Interviewer: The target is a 4Fe-4S domain-containing protein from Clostridia, or possibly one domain of it: MYLESLDLKFIQPCTTDSNRIRIKGSFSRTIEDLFPYLNTYLKTGIYNKKAGTLTFNNGPKIIIMYKEEVAVSKLLNETDAFETLDYIKNIINECADKKDEIIPNEEMRRLPSPIDVYEFLPKINCGKCGVATCLAFSAKLINGSFKPNRCIHLGEKDNEENKEEVEKIVLMLGYDL

The starting design is a 69-residue minibinder: YKLIELIRRAIMFIKYYRRVMRWLLRKLKKAKNKKEARRIIRQIRRVIRRYRRELKQFRIRIIEEIRKA

Here is the predicted structure of the unmutated complex.
Amino acid sequence: MYLESLDLKFIQPCTTDSNRIRIKGSFSRTIEDLFPYLNTYLKTGIYNKKAGTLTFNNGPKIIIMYKEEVAVSKLLNETDAFETLDYIKNIINECADKKDEIIPNEEMRRLPSPIDVYEFLPKINCGKCGVATCLAFSAKLINGSFKPNRCIHLGEKDNEENKEEVEKIVLMLGYDL
Amino acid sequence: YKLIELIRRAIMFIKYYRRVMRWLLRKLKKAKNKKEARRIIRQIRRVIRRYRRELKQFRIRIIEEIRKA
Repeated sequence: MYLESLDLKFIQPCTTDSNRIRIKGSFSRTIEDLFPYLNTYLKTGIYNKKAGTLTFNNGPKIIIMYKEEVAVSKLLNETDAFETLDYIKNIINECADKKDEIIPNEEMRRLPSPIDVYEFLPKINCGKCGVATCLAFSAKLINGSFKPNRCIHLGEKDNEENKEEVEKIVLMLGYDL
Repeated sequence: YKLIELIRRAIMFIKYYRRVMRWLLRKLKKAKNKKEARRIIRQIRRVIRRYRRELKQFRIRIIEEIRKA
């Protein structure tokens, strides 16, 4: 087994959401050699080779992997923390088991662009958000001028999954919801 | 099908609750002073209250699914 254990180091409250927690966990070994393979395996992760990090999401949770530890934020509670640590350990070991089938990639995925956000917008160009097209709205989201809630259609029940994806991209860029 | 999934979720909830409690008990044994120990005890009490509340919710939902069958 590539990663024998992933041990919880400590729990702290989230500064941005008082009802959530953040944790750090220690890997039983360095996983640095696996980062190029994880970069390919995860498909949506952001591998920053210069910083030595691989960042990805599990729902609302933000997971930042370092060479010898992992940080997770937006956790619901302590049981969610242990469940998420098991999830992370499984991904690392699954990737390691399939290493021979994976083409490693050290390139950082491109930064989110208006087109990446546009994929999750309603595309009806209703203009109710204050700009004429949904593509223009996506550009405003990327540059931080607008918040996702300005699109009334993202608040609809049928668009809940799309709303979550838009919010994820906005948070990755460092903006507030 | 719903009943089996509810029971699986309850089992997983109990599994992770036990891991949380073991971890908190280890932290309590390693506490450096009384102030830290009291903080950990307060955390244990909060976890126990959450466990009781969530387990009650599982019981209610499982009983409801049994009655539908």

Where do they meet?

Designer: The binder's first helix lies against the target's helical residues Glu78, Thr79, Phe82, Glu83 and Asp86, and a strand bearing Leu8, Phe10 and Ile11. Its second helix reaches Glu78 and the loop residue Asn77. All structures and outcomes here are computed predictions, plausible but untested. Each trial edits the template, the best design so far.

Interviewer: What happens with alanine in place of Arg50?

Designer: This second-helix arginine rests on the target's Asn77 and forms a salt bridge with Glu78. The edit is predicted to destabilize the complex severely. No reliable binding arrangement emerges, probably because alanine has neither the reach nor the charge.

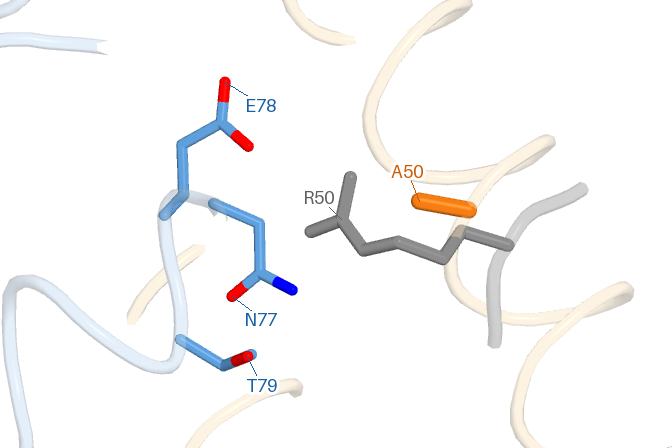
Alanine in place of Arg50 near Asn77, Glu78 and Thr79, with the old side chain gray, the new one orange and target residues blue. Each close-up shows one of several predicted models, with close polar atoms joined by dashes; the description keeps to bonds found in a majority of the models.

Interviewer: And tryptophan in place of Gln43?

Designer: Gln43, on the same helix, hydrogen-bonds to the target's Glu78. Tryptophan is expected to help, and joins the template. It keeps that bond while packing against Ile11 and Glu78, so added buried surface likely explains the gain.

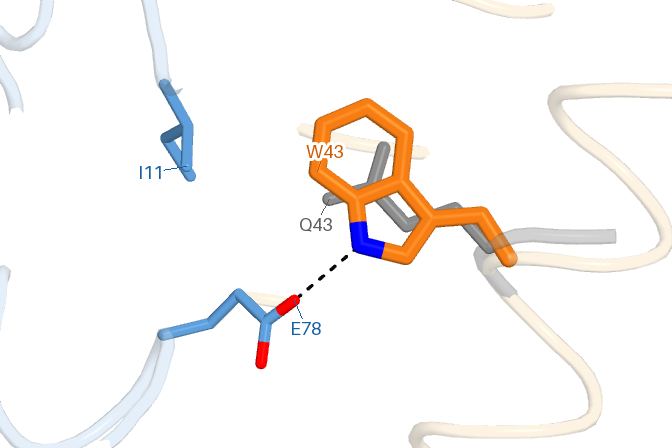
Tryptophan in place of Gln43, beside the target's Ile11 and Glu78.

Interviewer: What about lysine in place of Arg18?

Designer: Arg18, in the first helix, has no lasting target contact. Predicted binding hardly moves, so arginine stays. Lysine preserves the charge and likewise engages nothing.

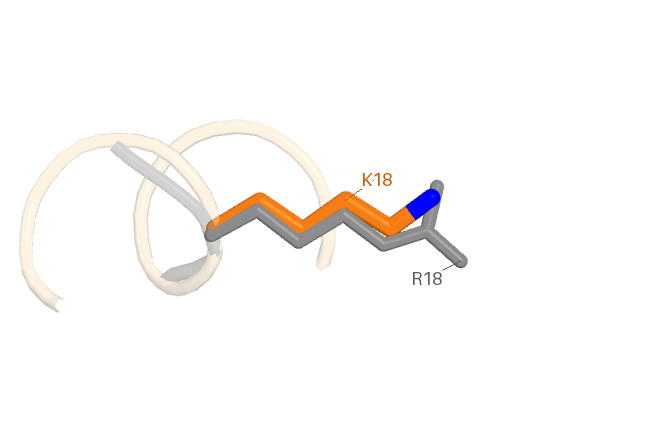
Lysine in place of Arg18, with no target residue nearby.

Interviewer: Suppose there is histidine in place of Trp43?

Designer: Trp43 lies against the target's Ile11 and hydrogen-bonds to Glu78. Histidine is predicted to diminish binding sharply, leaving no dependable pose. Its smaller ring may be unable to serve both partners, though size alone cannot explain why glutamine is tolerated.

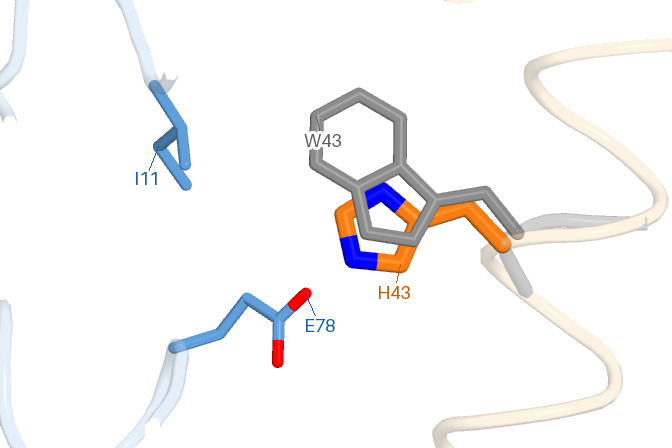
Histidine in place of Trp43, overlaid on the template's pose near Ile11 and Glu78.

Interviewer: How does threonine in place of Val20 fare?

Designer: Val20, in the first helix, nestles against the target's Glu78 and Phe82. The edit is expected to hurt badly, and the binder's placement becomes uncertain. Threonine has a similar shape, so the likely cost is burying a hydroxyl where a methyl sat.

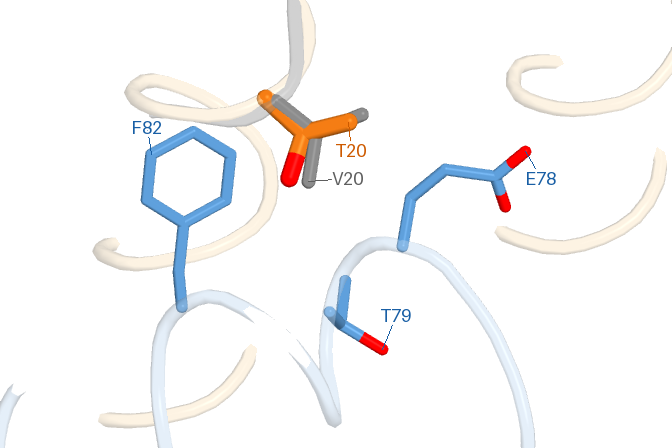
Threonine in place of Val20, overlaid on the template's pose near Glu78, Thr79 and Phe82.

Interviewer: And asparagine in place of Tyr17?

Designer: Tyr17 only grazes the target's Thr79. Asparagine is predicted to stabilize the complex and is carried forward. It packs against Thr79 and hydrogen-bonds to it, while the binder's Phe13 takes over Tyr16's contact with that threonine. A short amide seems to fit better here than a bulky ring.

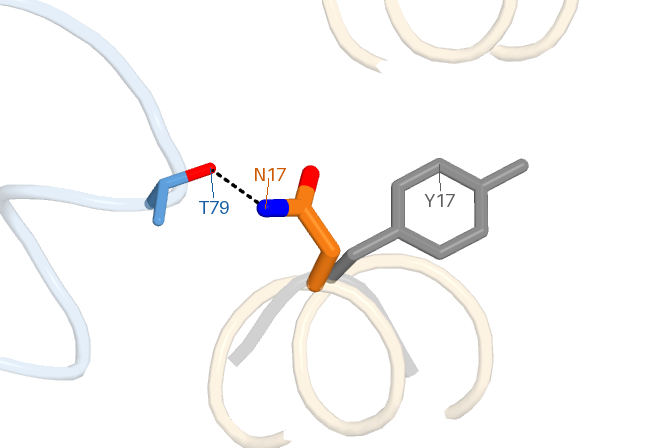
Asparagine in place of Tyr17, beside the target's Thr79.

Interviewer: What about histidine in place of Asn17, serine in place of Arg19 and glutamate in place of Val47 together?

Designer: Asn17 bonds to the target's Thr79, Arg19 lies on Phe82 and pairs with Asp86, and Val47 brushes Glu78. Together they are predicted to destabilize the complex greatly, and no convincing pose remains. A lost salt bridge or repulsion from Glu78 could contribute, but no edit can be singled out.

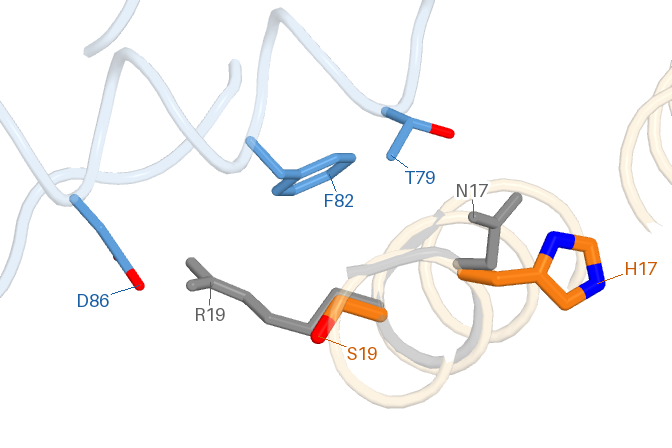
Serine in place of Arg19 and histidine in place of Asn17, overlaid on the template's pose near Thr79, Phe82 and Asp86.

Interviewer: And aspartate in place of Tyr16, with lysine in place of both Arg19 and Arg50?

Designer: Tyr16 covers the target's Phe82, Glu83 and Asp86, hydrogen-bonding to the last. Arg19 pairs with Asp86, and Arg50 with Glu78 while also bonding to Thr79. A steep loss of binding is predicted, with no trustworthy arrangement. Aspartate may repel this acidic patch, and lysine may not reproduce arginine's bonding, but the effects are inseparable.

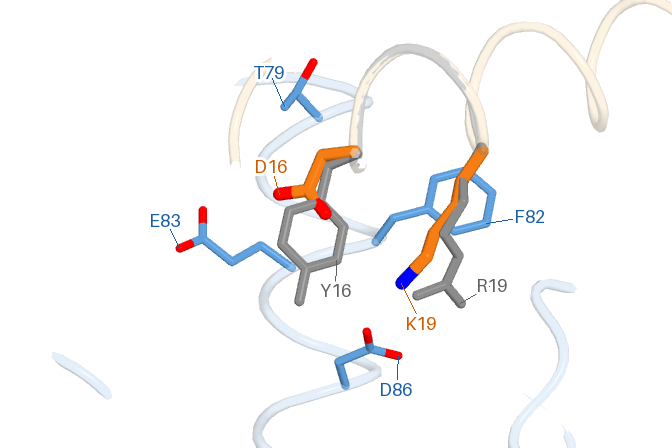
Aspartate in place of Tyr16 and lysine in place of Arg19, overlaid on the template's pose near Phe82, Glu83 and Asp86.

Interviewer: What does glutamate in place of Arg42 do?

Designer: Arg42, in the second helix, holds no steady contact with the target. The edit is expected neither to help nor to hurt, and is not kept. Glutamate also stays clear, which probably makes the charge reversal harmless.

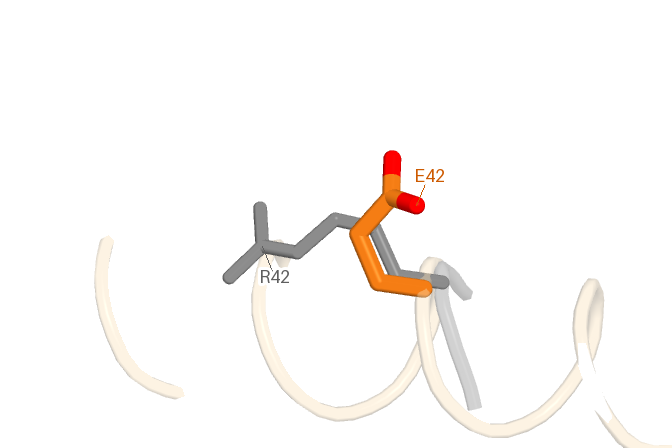
Glutamate in place of Arg42, with no target residue nearby.

Interviewer: How about valine in place of Trp23?

Designer: This first-helix tryptophan packs against the target's Leu8, Phe10, Ile11 and Phe82, and hydrogen-bonds to Leu8's backbone. Valine is predicted to diminish binding greatly. It reaches only Leu8 and Ile11, and although the binder's Val47 now presses on Glu78, Arg50 loses its bond to Thr79. Valine appears too small for this patch and cannot make the backbone bond.

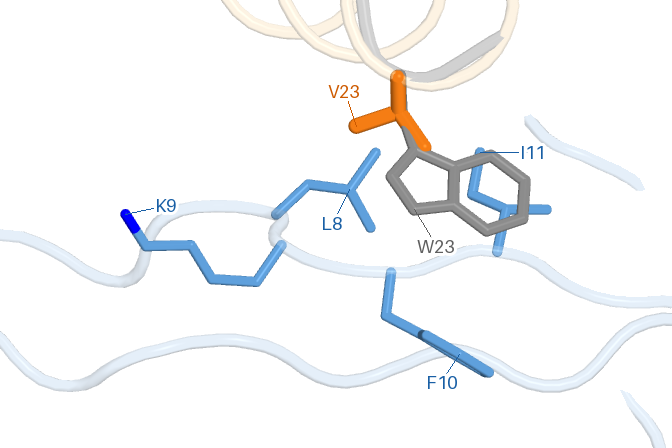
Valine in place of Trp23 near Leu8, Phe10 and Ile11, with the old binder overlaid on the new pose.

Interviewer: And histidine in place of Val20?

Designer: Val20 sits against the target's Glu78 and Phe82. Histidine is expected to hurt severely, with no credible pose. Taken with threonine, this suggests a snug, nonpolar spot.

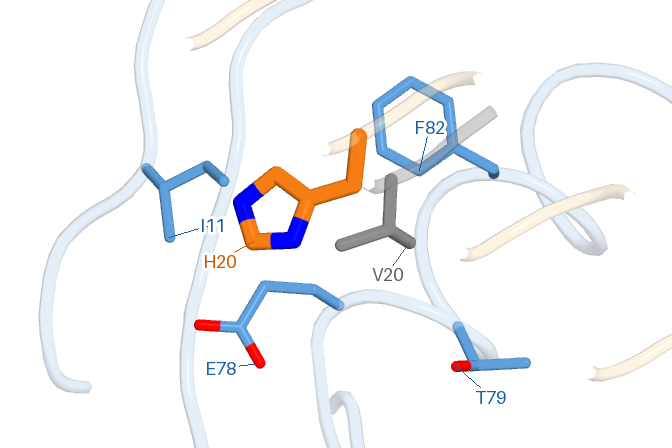
Histidine in place of Val20, near Ile11, Glu78, Thr79 and Phe82.

Interviewer: What about tyrosine in place of Lys15, histidine in place of Tyr16 and aspartate in place of Asn17?

Designer: Lys15 skims the target's Asp86, while Tyr16 and Asn17 hydrogen-bond to Asp86 and Thr79 respectively. The combination is predicted to destabilize the complex. Tyr15 still skims Asp86, His16 keeps only Phe82 and Glu83, and Asp17 scarcely reaches Thr79. The lost hydrogen bonds may share the blame.

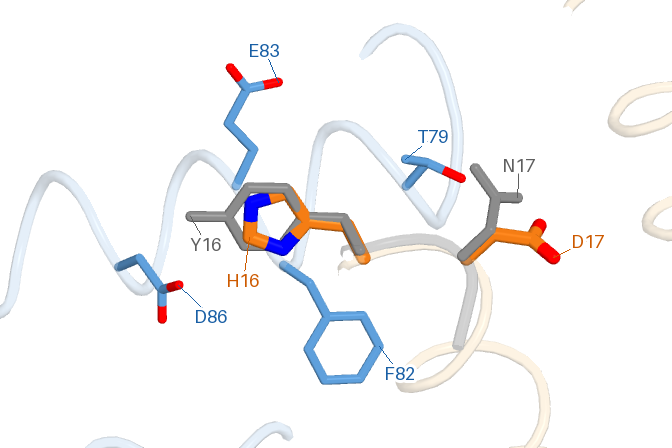
Histidine in place of Tyr16 and aspartate in place of Asn17, near Thr79, Phe82, Glu83 and Asp86.

Interviewer: And serine in place of Tyr1?

Designer: Tyr1, at the binder's tip, has no sustained target contact. Serine is predicted to boost binding and enters the template. It makes none either, so contacts do not explain the gain.

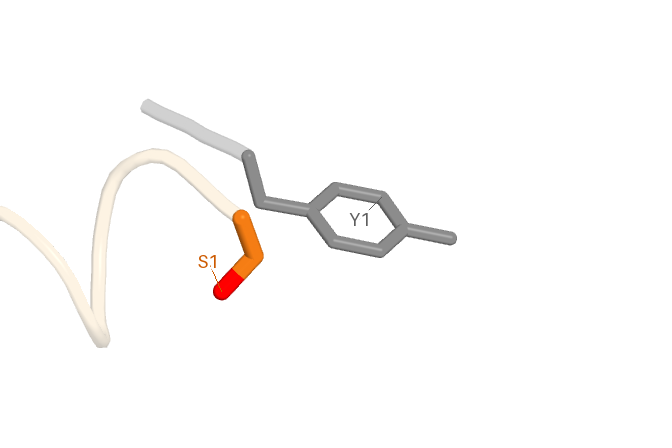
Serine in place of Tyr1, with no target residue nearby.

Interviewer: What comes of leucine in place of Met12?

Designer: Met12, in the first helix, does not steadily touch the target. Predicted stability is essentially unchanged, so methionine remains. Leucine is similarly hydrophobic and similarly unengaged.

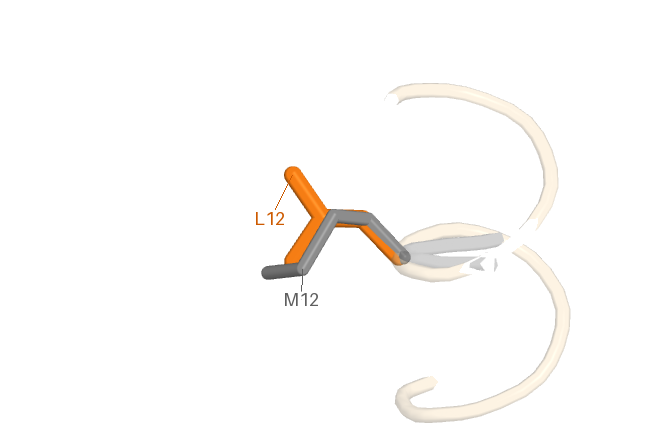
Leucine in place of Met12, with no target residue nearby.

Interviewer: And arginine in place of Tyr16?

Designer: Tyr16 spans the target's Phe82, Glu83 and Asp86, bonding to the aspartate. Arginine is expected to hurt a great deal. Yet it still packs on Phe82 and Glu83 and forms a salt bridge with Asp86. The contacts leave this largely unexplained, though tyrosine's rigid ring and hydroxyl may simply fit better.

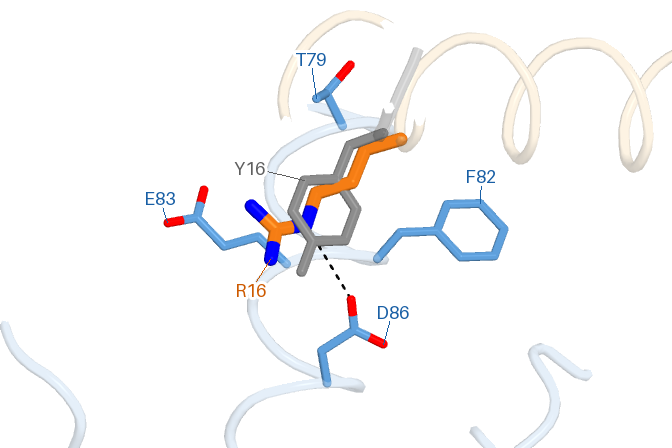
Arginine in place of Tyr16, near Phe82, Glu83 and Asp86.

Interviewer: What about serine in place of Lys15, glutamate in place of Asn17 and arginine in place of Trp23?

Designer: Lys15 grazes the target's Asp86, Asn17 bonds to Thr79, and Trp23 bridges the strand and Phe82. The set is predicted to diminish binding drastically, and no settled pose appears. Losing tryptophan is a plausible cause, given the valine trial, but it is not isolated here.

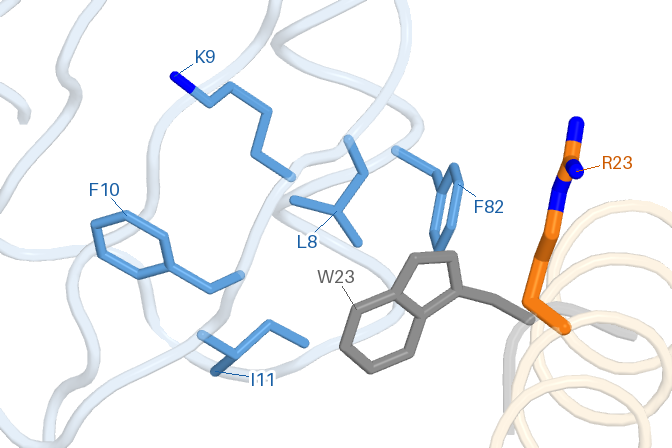
Arginine in place of Trp23, overlaid on the template's pose near Leu8, Phe10, Ile11 and Phe82.

Interviewer: And leucine in place of both Met12 and Phe13, with glutamine in place of Ala69?

Designer: Of these, only Phe13 packs on the target, at Thr79. The combination is predicted to stabilize the complex, and all three edits are kept. Leu12 brushes Glu83, Leu13 just reaches Thr79, Gln69 stays clear, and Arg50 loses its Thr79 bond. These contacts offer no clear reason. Leu12 alone is neutral, so the gain presumably needs at least one of the others.

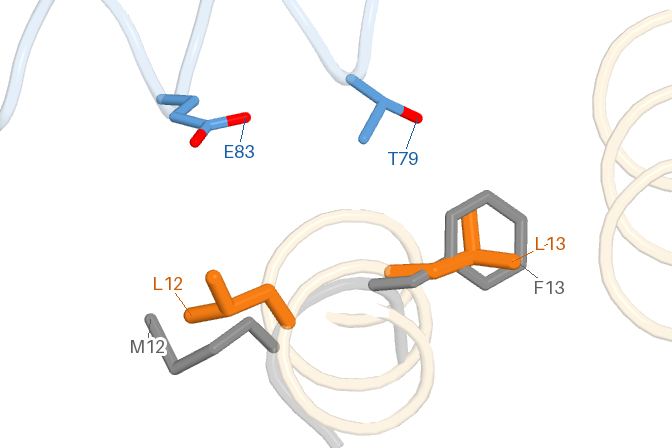
Leucine in place of Phe13 and of Met12, near the target's Thr79 and Glu83.

Interviewer: How about glycine in place of Arg46?

Designer: Arg46, in the second helix, makes no persistent target contact. No appreciable change in binding is predicted, and arginine stays. Glycine makes no contact either, and although it often weakens helices, it seems tolerated here.

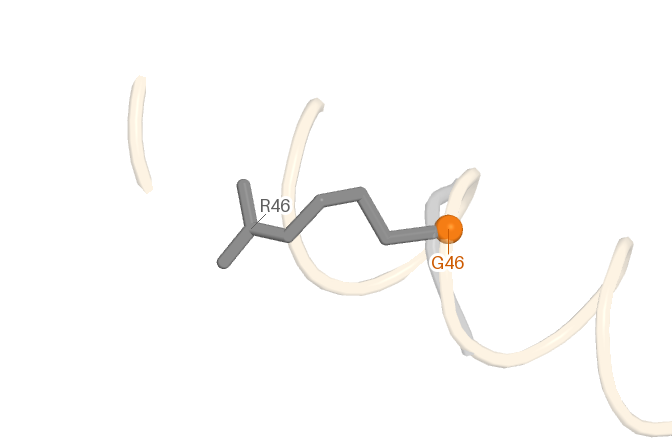
Glycine in place of Arg46, with no target residue nearby.

Interviewer: Which design comes out best?

Designer: The one carrying Ser1, Leu12, Leu13, Asn17, Trp43 and Gln69. It is predicted to bind far better than the start, with a confidently modelled interface: SKLIELIRRAILLIKYNRRVMRWLLRKLKKAKNKKEARRIIRWIRRVIRRYRRELKQFRIRIIEEIRKQ

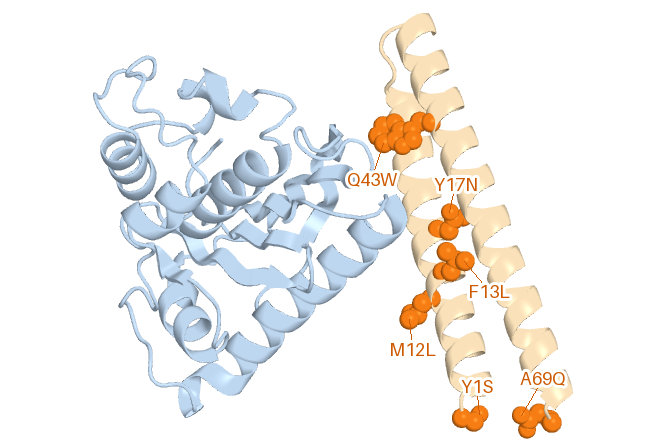
The final complex, with the target pale blue, the binder pale orange and side chains that differ from the start as orange spheres.

Interviewer: So what does this target want from a binder?

Designer: The predictions favor nonpolar packing around the target's Phe82 and Ile11, bordered by partners for its acidic residues. On the binder's first helix, that means Trp23 covering the strand and bonding to its backbone, a small nonpolar Val20, and Tyr16 bonding to Asp86. Arg19 also pairs with Asp86, though it is never edited alone. On the second helix, Trp43 packs on Ile11 and bonds to Glu78, while Arg50 supplies a salt bridge to Glu78. Asparagine is preferred to tyrosine at 17, although its Thr79 contact is not a steady part of the final interface.

Positions 18, 42 and 46 tolerate the edits tried. The predictions argue against shrinking Trp23 or Trp43, putting polar groups at 20, stripping away Arg50, or trading Tyr16's ring for a charge, even a complementary one.